# A nanobody against an HTH LytTR-type domain-containing protein

The target is an HTH LytTR-type domain-containing protein from Cytophagales: MATFKVPGYDKPLQTDGIIWIQGDGNYSRIHYTDGKSFLVSQTLKWFEDRLIPFIRIHKSMLINPNHLANFNEKYKPFTVQLSNGLELSVSRRRIQNIRTGLLVTES

The starting nanobody, numbered sequentially along its chain, is: QVQLVESGGGLVQAGGSLRLSCAASGFTVRKRVMYWYRQAPGKEREWVAAIYRLSGGTEYADSVKGRFTISRDNAKNTVYLQMNSLKPEDTAVYYCYVYVRGKYWGQGTQVTVSA

Predicted complex (target, then binder):
């Protein structure tokens, strides 16, 4: 079980427990399996560069593919549904990121 | 049709153990994050444990860590919650939960821990 250390945050996180990360200006909010969230000083790009399997689906949204339950691309707006029941919008230019991420998690 | 059926609840003395089962149909448990929640009388439903898809990694609420173990049997398409060192505050209805094109809850199984 892989752990992930965020500088300046003393609680190590299980990577699999991170459902998604929400960008908030220069800060990020980590949404965790326990239903709680944490604000951290790293940017969404900082996480994107280090959490390789995670998928950027929107300018402010980075998801863990292990929590991706469904990808609805039948009708606009395109959405993903996560393991906690949350539905998030997918920007059009990022649709291929999801398809690529699904191939990696299914192998 | 997605269905979750919990079983294994009952009345037990403090310090005792129970094993809950969540038999799943309509989807493959290995391919989904599976959750246990519980709801005590007059309280909101609270998260207890999760088993992550594919990897089988596990996570627990602080209140149960070290006492409860979530596991799965992929051949039986079933998720378990082994509850050891039970306390009266563990008294609740226990639910398994999954998201498969919608939120699905089992009917729940009552666990009562007497002092």
């Amino acid at each position: 079980m892989a752990t992930f250390k965020v500088p300046g945050y003393d609680k190590p996180l299980q990577t699999d427990g991170i459902i998604w990360i929400q960008g908030d200006g220069n800060y990020s909010r980590i949404h965790y399996t326990d239903g709680k969230s944490f604000l951290v000083s790293q940017t969404l790009k900082w996480f994107e560069d280090r959490l390789i399997p995670f998928i950027r689906i929107h300018k402010s949204m980075l998801i863990n593919p292990n929590h991706l339950a469904n990808f609805n691309e039948k009708y606009k707006p395109f959405t993903v549904q996560l393991s906690n029941g949350l539905e998030l919008s997918v920007s059009r230019r990022r649709i291929q990121n999801i398809r690529t991420g699904l191939l990696v998690t299914e192998s | 049709q997605v269905q979750l059926v919990e079983s294994g609840g009952g009345l037990v003395q403090a310090g005792g153990s129970l094993r809950l089962s969540c038999a799943a149909s309509g989807f493959t448990v290995r391919k989904r994050v599976m959750y246990w929640y519980r709801q005590a009388p007059g309280k909101e439903r609270e998260w207890v444990a999760a088993i992550y898809r594919l990897s089988g990694g596990t996570e627990y609420a602080d209140s149960v860590k070290g006492r409860f173990t979530i596991s799965r049997d992929n051949a039986k398409n079933t998720v378990y919650l082994q509850m050891n060192s039970l306390k009266p505050e563990d008294t609740a209805v226990y639910y398994c939960y999954v998201y498969v094109r919608g939120k699905y809850w089992g009917q729940g199984t009552q666990v009562t821990v007497s002092a």

All structures and binding effects described here are computed, not measured.

1. If Tyr99Phe were the only change to the starting design, would binding stay the same? No, it is predicted to decrease. In CDR3, Phe99 lies against the target's Ala69, Gln81, Ser83 and Gly85, just as tyrosine does. The contacts do not explain the loss, though the result suggests that the hydroxyl is useful.

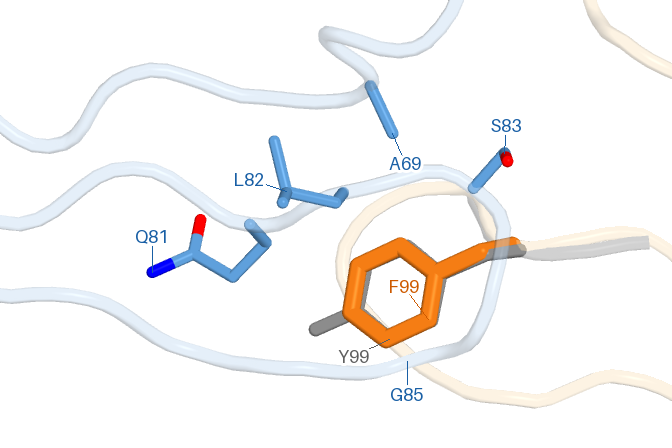
Tyr99Phe beside target Ala69, Gln81, Ser83 and Gly85, with the old side chain gray, the new one orange and target residues blue. Each close-up shows one of several predicted models, with close polar atoms joined by dashes; the discussion ignores those that don't recur across predictions.

2. Is the Ser55Arg + Glu59Val variant worth pursuing? No, its predicted binding is far worse. In the starting CDR2, Ser55 hydrogen-bonds to target Asp16, while Glu59 touches and hydrogen-bonds to target Gln14 and Tyr32. The variant cannot be placed reliably on the target, and neither substitution can be blamed separately.

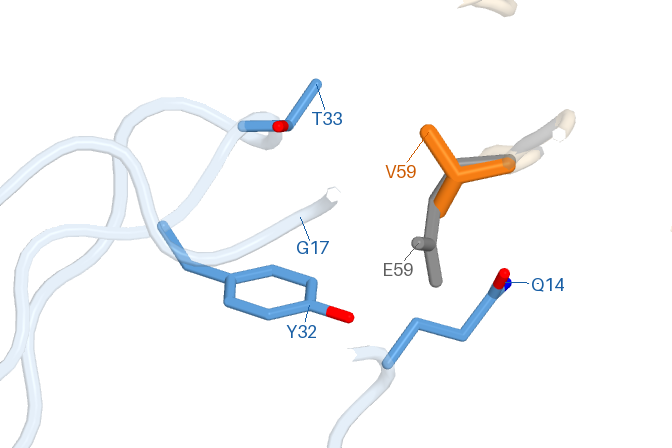
Glu59Val overlaid on the earlier pose, near target Gln14, Gly17, Tyr32 and Thr33.

3. Does Glu59Tyr make the binder stickier? No, it is expected to be much less sticky. A large aromatic ring replaces the carboxylate that bonds to target Gln14 and Tyr32, and no dependable binding position emerges. The ring may be too bulky for this spot.

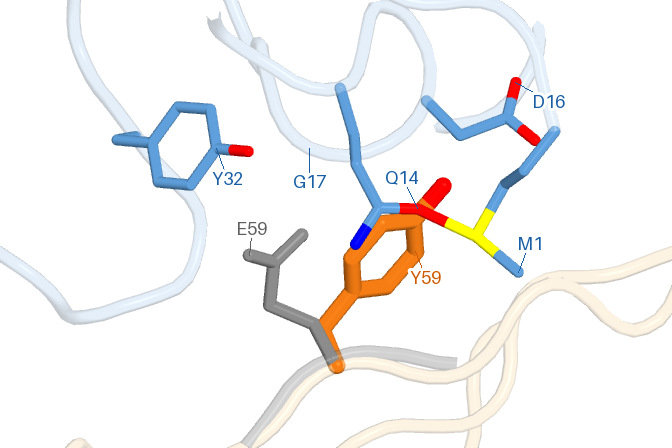
Glu59Tyr overlaid on the earlier pose, near target Gln14, Asp16, Gly17 and Tyr32.

4. How does Tyr97Thr compare with the best design so far, still the starting one? It is predicted to underperform. Tyr97 in CDR3 only grazes target Ser83, Asn84 and Gly85, yet with the shorter threonine the binder's placement becomes uncertain. Such light contact does not explain the loss; the ring may help support the binding surface.

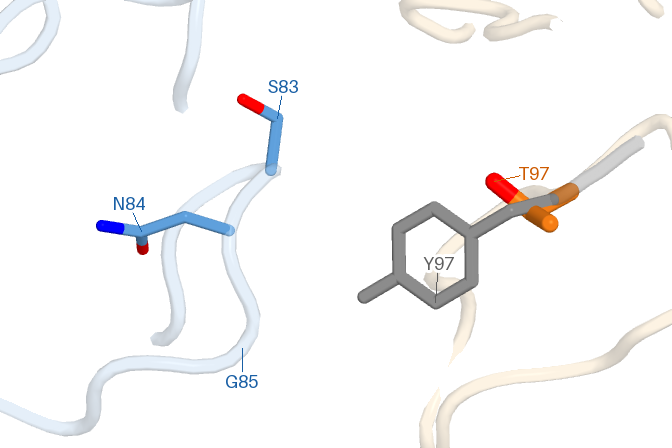
Tyr97Thr beside target Ser83, Asn84 and Gly85.

5. With Leu54Tyr + Tyr99Arg, would binding hold steady? No, it is predicted to fall sharply. Leu54 in CDR2 merely brushes target Thr105, whereas Tyr99 covers the patch around target Gln81 and Ser83. The variant has no reliable fit. Putting a flexible, charged chain on that uncharged patch is a plausible cause, but the pair leaves this open.

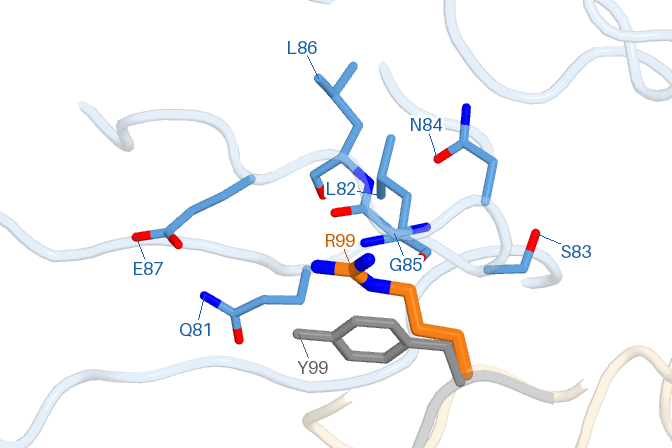
Tyr99Arg overlaid on the earlier pose, near target Gln81, Ser83 and Gly85.

6. Is Tyr97His worth pursuing? No, it binds worse in the prediction. His97 keeps no lasting contact with the target, where tyrosine skims Ser83, Asn84 and Gly85. Binder Tyr52 also loses its hydrogen bond to target Thr33, and binder Lys103 leaves target Gly85. Like threonine, the smaller ring seems a poor stand-in for tyrosine.

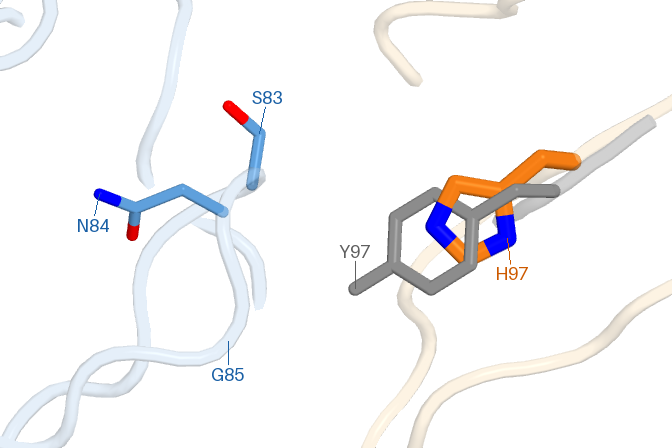
Tyr97His beside target Ser83, Asn84 and Gly85.

7. Does Tyr99Lys make the binder stickier? No, it is predicted to be far less sticky. The ring resting on target Ala69, Gln81, Ser83 and Gly85 is gone, and the complex cannot be modelled with confidence. This substitution comes alone, strengthening the inference that the patch favors a flat ring over a charged chain.

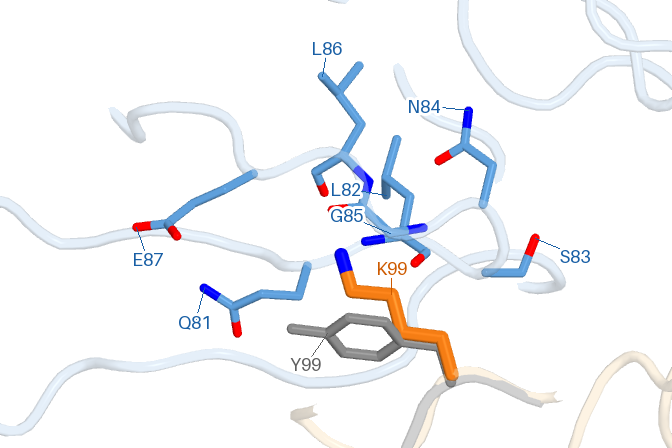
Tyr99Lys overlaid on the earlier pose, near target Gln81, Ser83 and Gly85.

8. How does Val33Ser compare with the best design so far? It is expected to underperform badly. Val33 in CDR1 nestles against target His67 and Ser83, while the serine variant finds no convincing position. Serine is smaller and unbranched, so it probably leaves this space poorly filled.

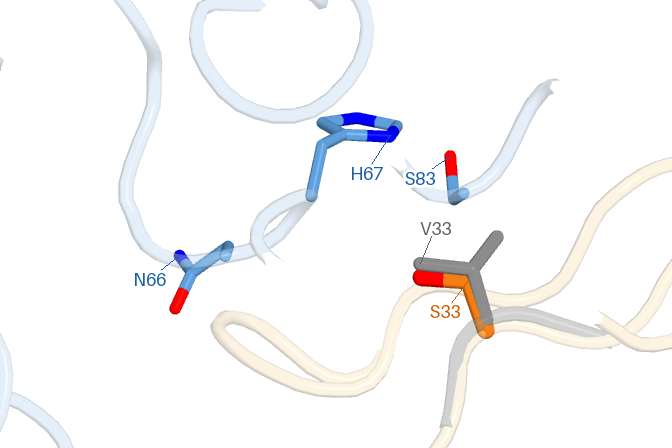
Val33Ser overlaid on the earlier pose, near target Asn66, His67 and Ser83.

9. If Tyr52Leu + Glu59Val were the only differences, would binding stay the same? No, it is predicted to increase greatly, and this becomes the best design so far. In CDR2, Leu52 keeps tyrosine's contacts with target Asp16 and His67 and adds Asn66, but gives up Gly17 and Thr33, including the hydrogen bond to the latter. Val59 trades glutamate's hydrogen bonds for close contact with target Gln14, Asp16 and Gly17.

The effects spread. Binder Arg32 gains a hydrogen bond to target Asn70, and binder Tyr60 meets target Met1 and takes over from Thr58 in bonding to target Gln14 through its backbone. Binder Arg53 loses its bond to the backbone of target Asn66, and binder Lys103 leaves target Gly85. Smaller nonpolar side chains may let CDR2 settle better, but the credit belongs to the pair, especially as Glu59Val fares poorly alongside Ser55Arg.

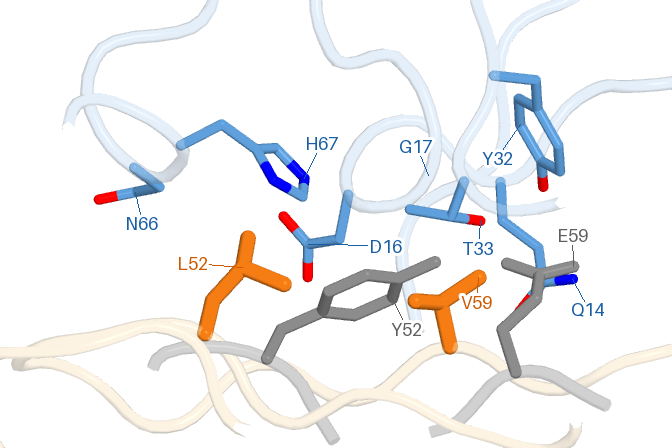
Tyr52Leu + Glu59Val beside target Gln14, Asp16, Gly17, Thr33, Asn66 and His67.

10. Is a further substitution, Leu52Val, worth pursuing? Yes, its predicted binding is better, and it is carried forward with Val59 as the best design so far. Val52 touches target Asp16, Asn66 and His67, as leucine does, so the contacts do not account for the gain. The shorter, less flexible side chain may sit more easily against these helical residues.

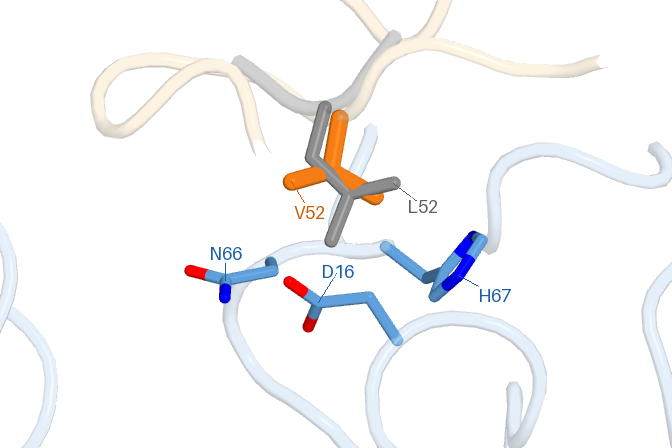
Leu52Val beside target Asp16, Asn66 and His67.

11. Does Tyr35Gln + Leu54His make the binder stickier? No, it is expected to be much less sticky. In the best design so far, Tyr35 of CDR1 rests against target Thr33 and Ser83 and hydrogen-bonds to the latter, while Leu54 leans on target Glu106. The variant has no trustworthy placement. Losing the ring may be the larger cost, but neither substitution is tested alone.

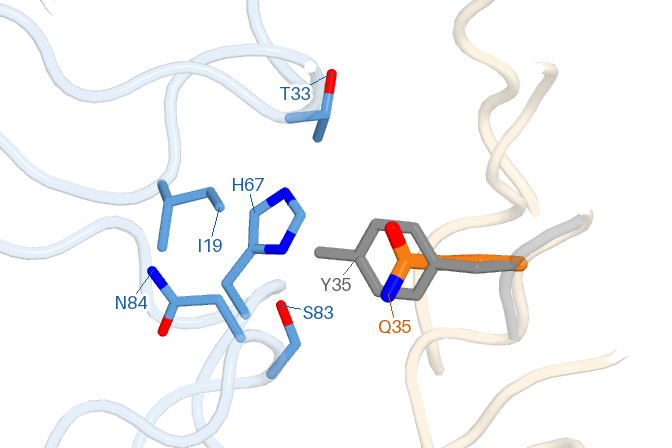
Tyr35Gln overlaid on the earlier pose, near target Thr33, His67 and Ser83.

12. How does Tyr99Gly compare with the best design so far? It is predicted to fall far short. By now Tyr99 hydrogen-bonds to target Gln81 as well as covering its patch, whereas glycine only brushes target Ala69, Leu82 and Ser83. Binder Arg32 and Val100 lose their hydrogen bonds to target Asn70, and binder Tyr97 loses its bond to the backbone of target Ser83. The ring apparently steadies the surrounding contacts too.

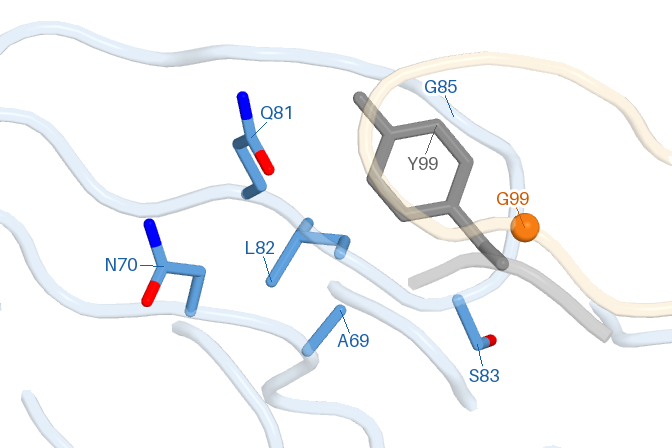
Tyr99Gly beside target Ala69, Gln81, Leu82, Ser83 and Gly85.

13. With Arg32Tyr + Leu54Arg, would binding stay the same? Yes, it is predicted to be about the same, and the pair is not kept. The binder's new Tyr32 in CDR1 rests on target Ala69, without arginine's hydrogen bonds to that residue's backbone and to target Asn70. Binder Val100 also loses its backbone bond to Asn70. Arg54, however, keeps contact with target Glu106 and adds a salt bridge to it, so gains and losses may cancel.

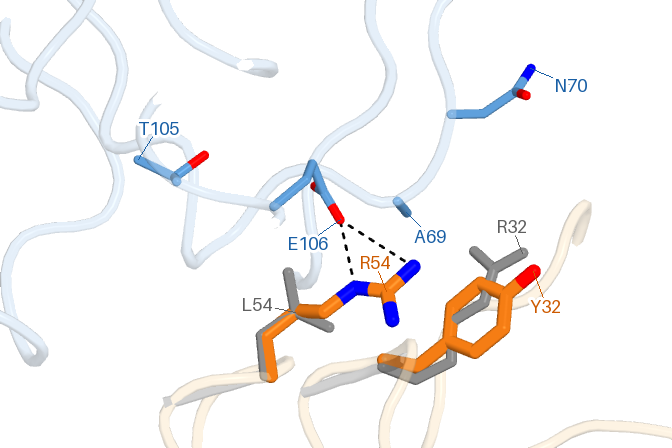
Arg32Tyr + Leu54Arg beside target Ala69, Asn70, Thr105 and Glu106.

14. Is Val33Thr worth pursuing? Not for binding, which is predicted to be essentially unchanged, so valine stays. The binder's Thr33 still touches target Ser83 and adds a hydrogen bond to the backbone of target Asn66, but both it and binder Val52 lose contact with target His67. Threonine shares valine's branched shape, which may be why it is tolerated where serine is not.

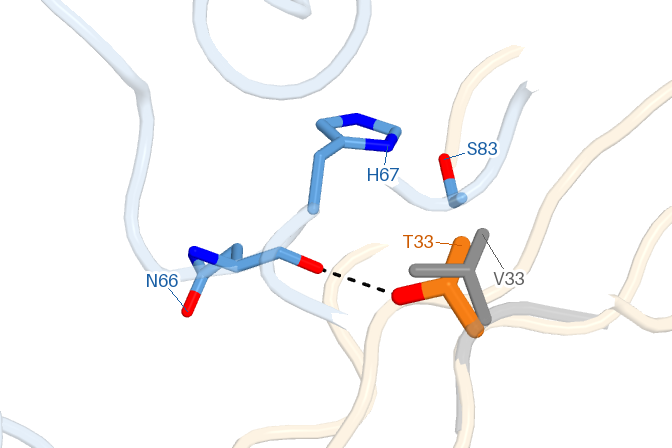
Val33Thr beside target Asn66, His67 and Ser83.

15. Does Thr58Asn make the binder stickier? No, it is expected to be less sticky. Either side chain at this CDR2 position only skims target Met1 and Gln14. The losses lie elsewhere, in the hydrogen bonds from binder Arg32 and Val100 to target Asn70 and from binder Tyr99 to target Gln81. The local contacts do not explain this distant effect.

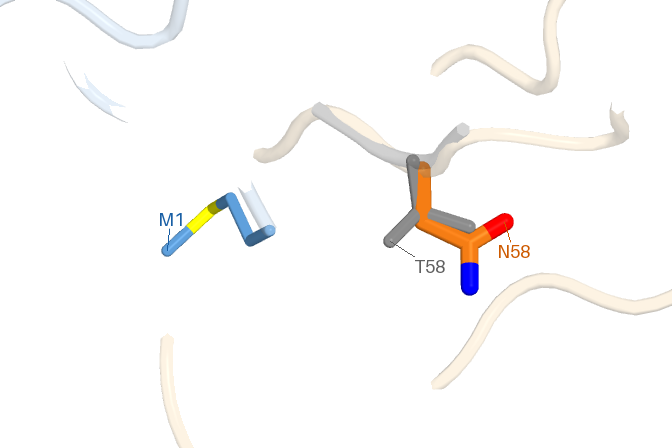
Thr58Asn beside target Met1.

16. How does Val52Leu + Thr58Ile compare with the best design so far? It is predicted to underperform. Leu52 meets target Asp16, Asn66 and His67 as valine does, and Ile58 grazes target Gln14 and Asp16 instead of Met1 and Gln14. Variant 10 already favors valine at position 52, so the return to leucine could explain the loss; isoleucine's own effect is unclear.

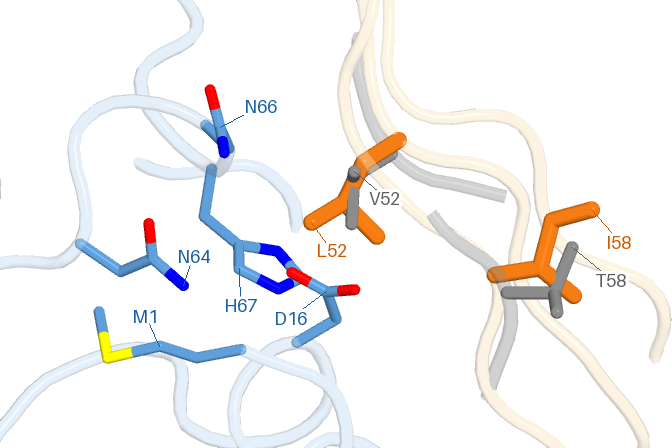
Val52Leu + Thr58Ile beside target Met1, Asp16, Asn66 and His67.

17. With Val59Ser + Tyr99Leu, would binding hold steady? No, it is predicted to drop steeply. Ser59 keeps target Gln14 but loses Asp16 and Gly17. Leu99 still touches target Ala69 and Gln81, but misses Ser83 and Gly85 and cannot hydrogen-bond to Gln81. The bonds from binder Arg32 to target Asn70 and from binder Tyr97 to the backbone of target Ser83 also disappear. Each substitution covers less of the target, and their costs cannot be separated.

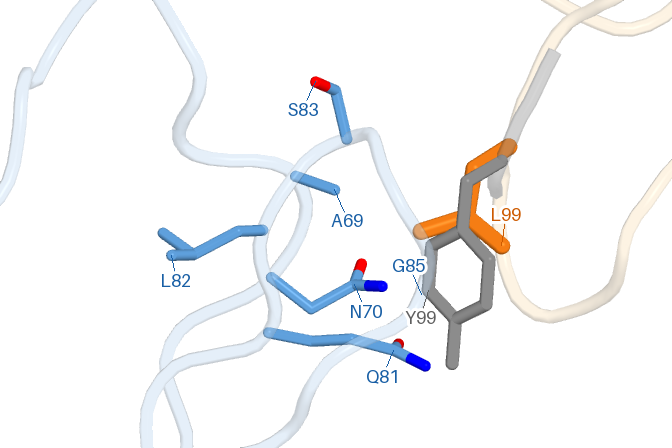
Tyr99Leu beside target Ala69, Gln81, Ser83 and Gly85.

The best design overall is variant 10, which differs from the start by Tyr52Val + Glu59Val. It has a confidently modelled interface and is predicted to bind far better than the starting nanobody.

Its sequence is: QVQLVESGGGLVQAGGSLRLSCAASGFTVRKRVMYWYRQAPGKEREWVAAIVRLSGGTVYADSVKGRFTISRDNAKNTVYLQMNSLKPEDTAVYYCYVYVRGKYWGQGTQVTVSA

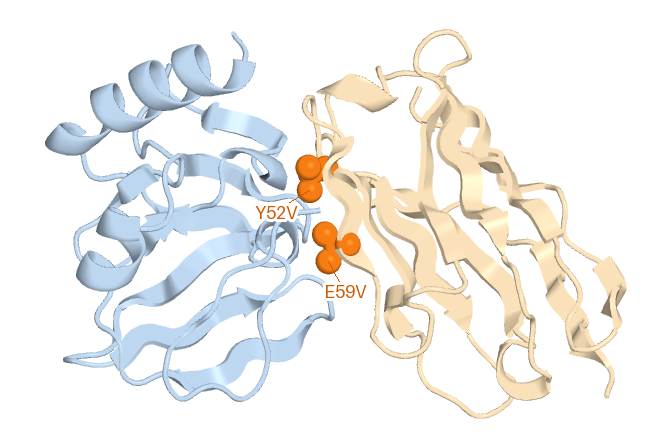
The final complex, with the target pale blue, the binder pale orange and the side chains that differ from the start as orange spheres.

Against this target, the predictions favor tyrosines around the Ser83 loop and its neighboring strands. Binder Tyr99 covers target Ala69, Gln81, Ser83 and Gly85 and bonds to Gln81, and even phenylalanine falls short of it. Binder Tyr97 bonds to the backbone of target Ser83 and does better than threonine or histidine. Binder Tyr35 also bonds to Ser83, though its replacement is tested only in a pair.

Near target Gln14, Asp16, Gly17, Asn66 and His67, the predictions favor compact, branched side chains: valine at binder positions 52 and 59 together, and valine or threonine at 33.

Polar contacts complete the modelled interface. Binder Arg32 bonds to target Ala69 and Asn70, and the backbones of binder Val100 and Tyr60 bond to target Asn70 and Gln14, respectively. Binder Arg53 bonds to the backbone of target Pro65 and Leu68 and forms a salt bridge with target Glu106. In the framework, binder Asp62 pairs with target Lys11, and binder Trp47 rests on target Thr33 and Asp34.

The predictions argue against lysine or glycine at binder position 99, tyrosine at 59, serine at 33 and asparagine at 58. They also caution against judging a substitution by its own contacts, since a new hydrogen bond or salt bridge need not improve the design, and a residue that hardly meets the target can still matter.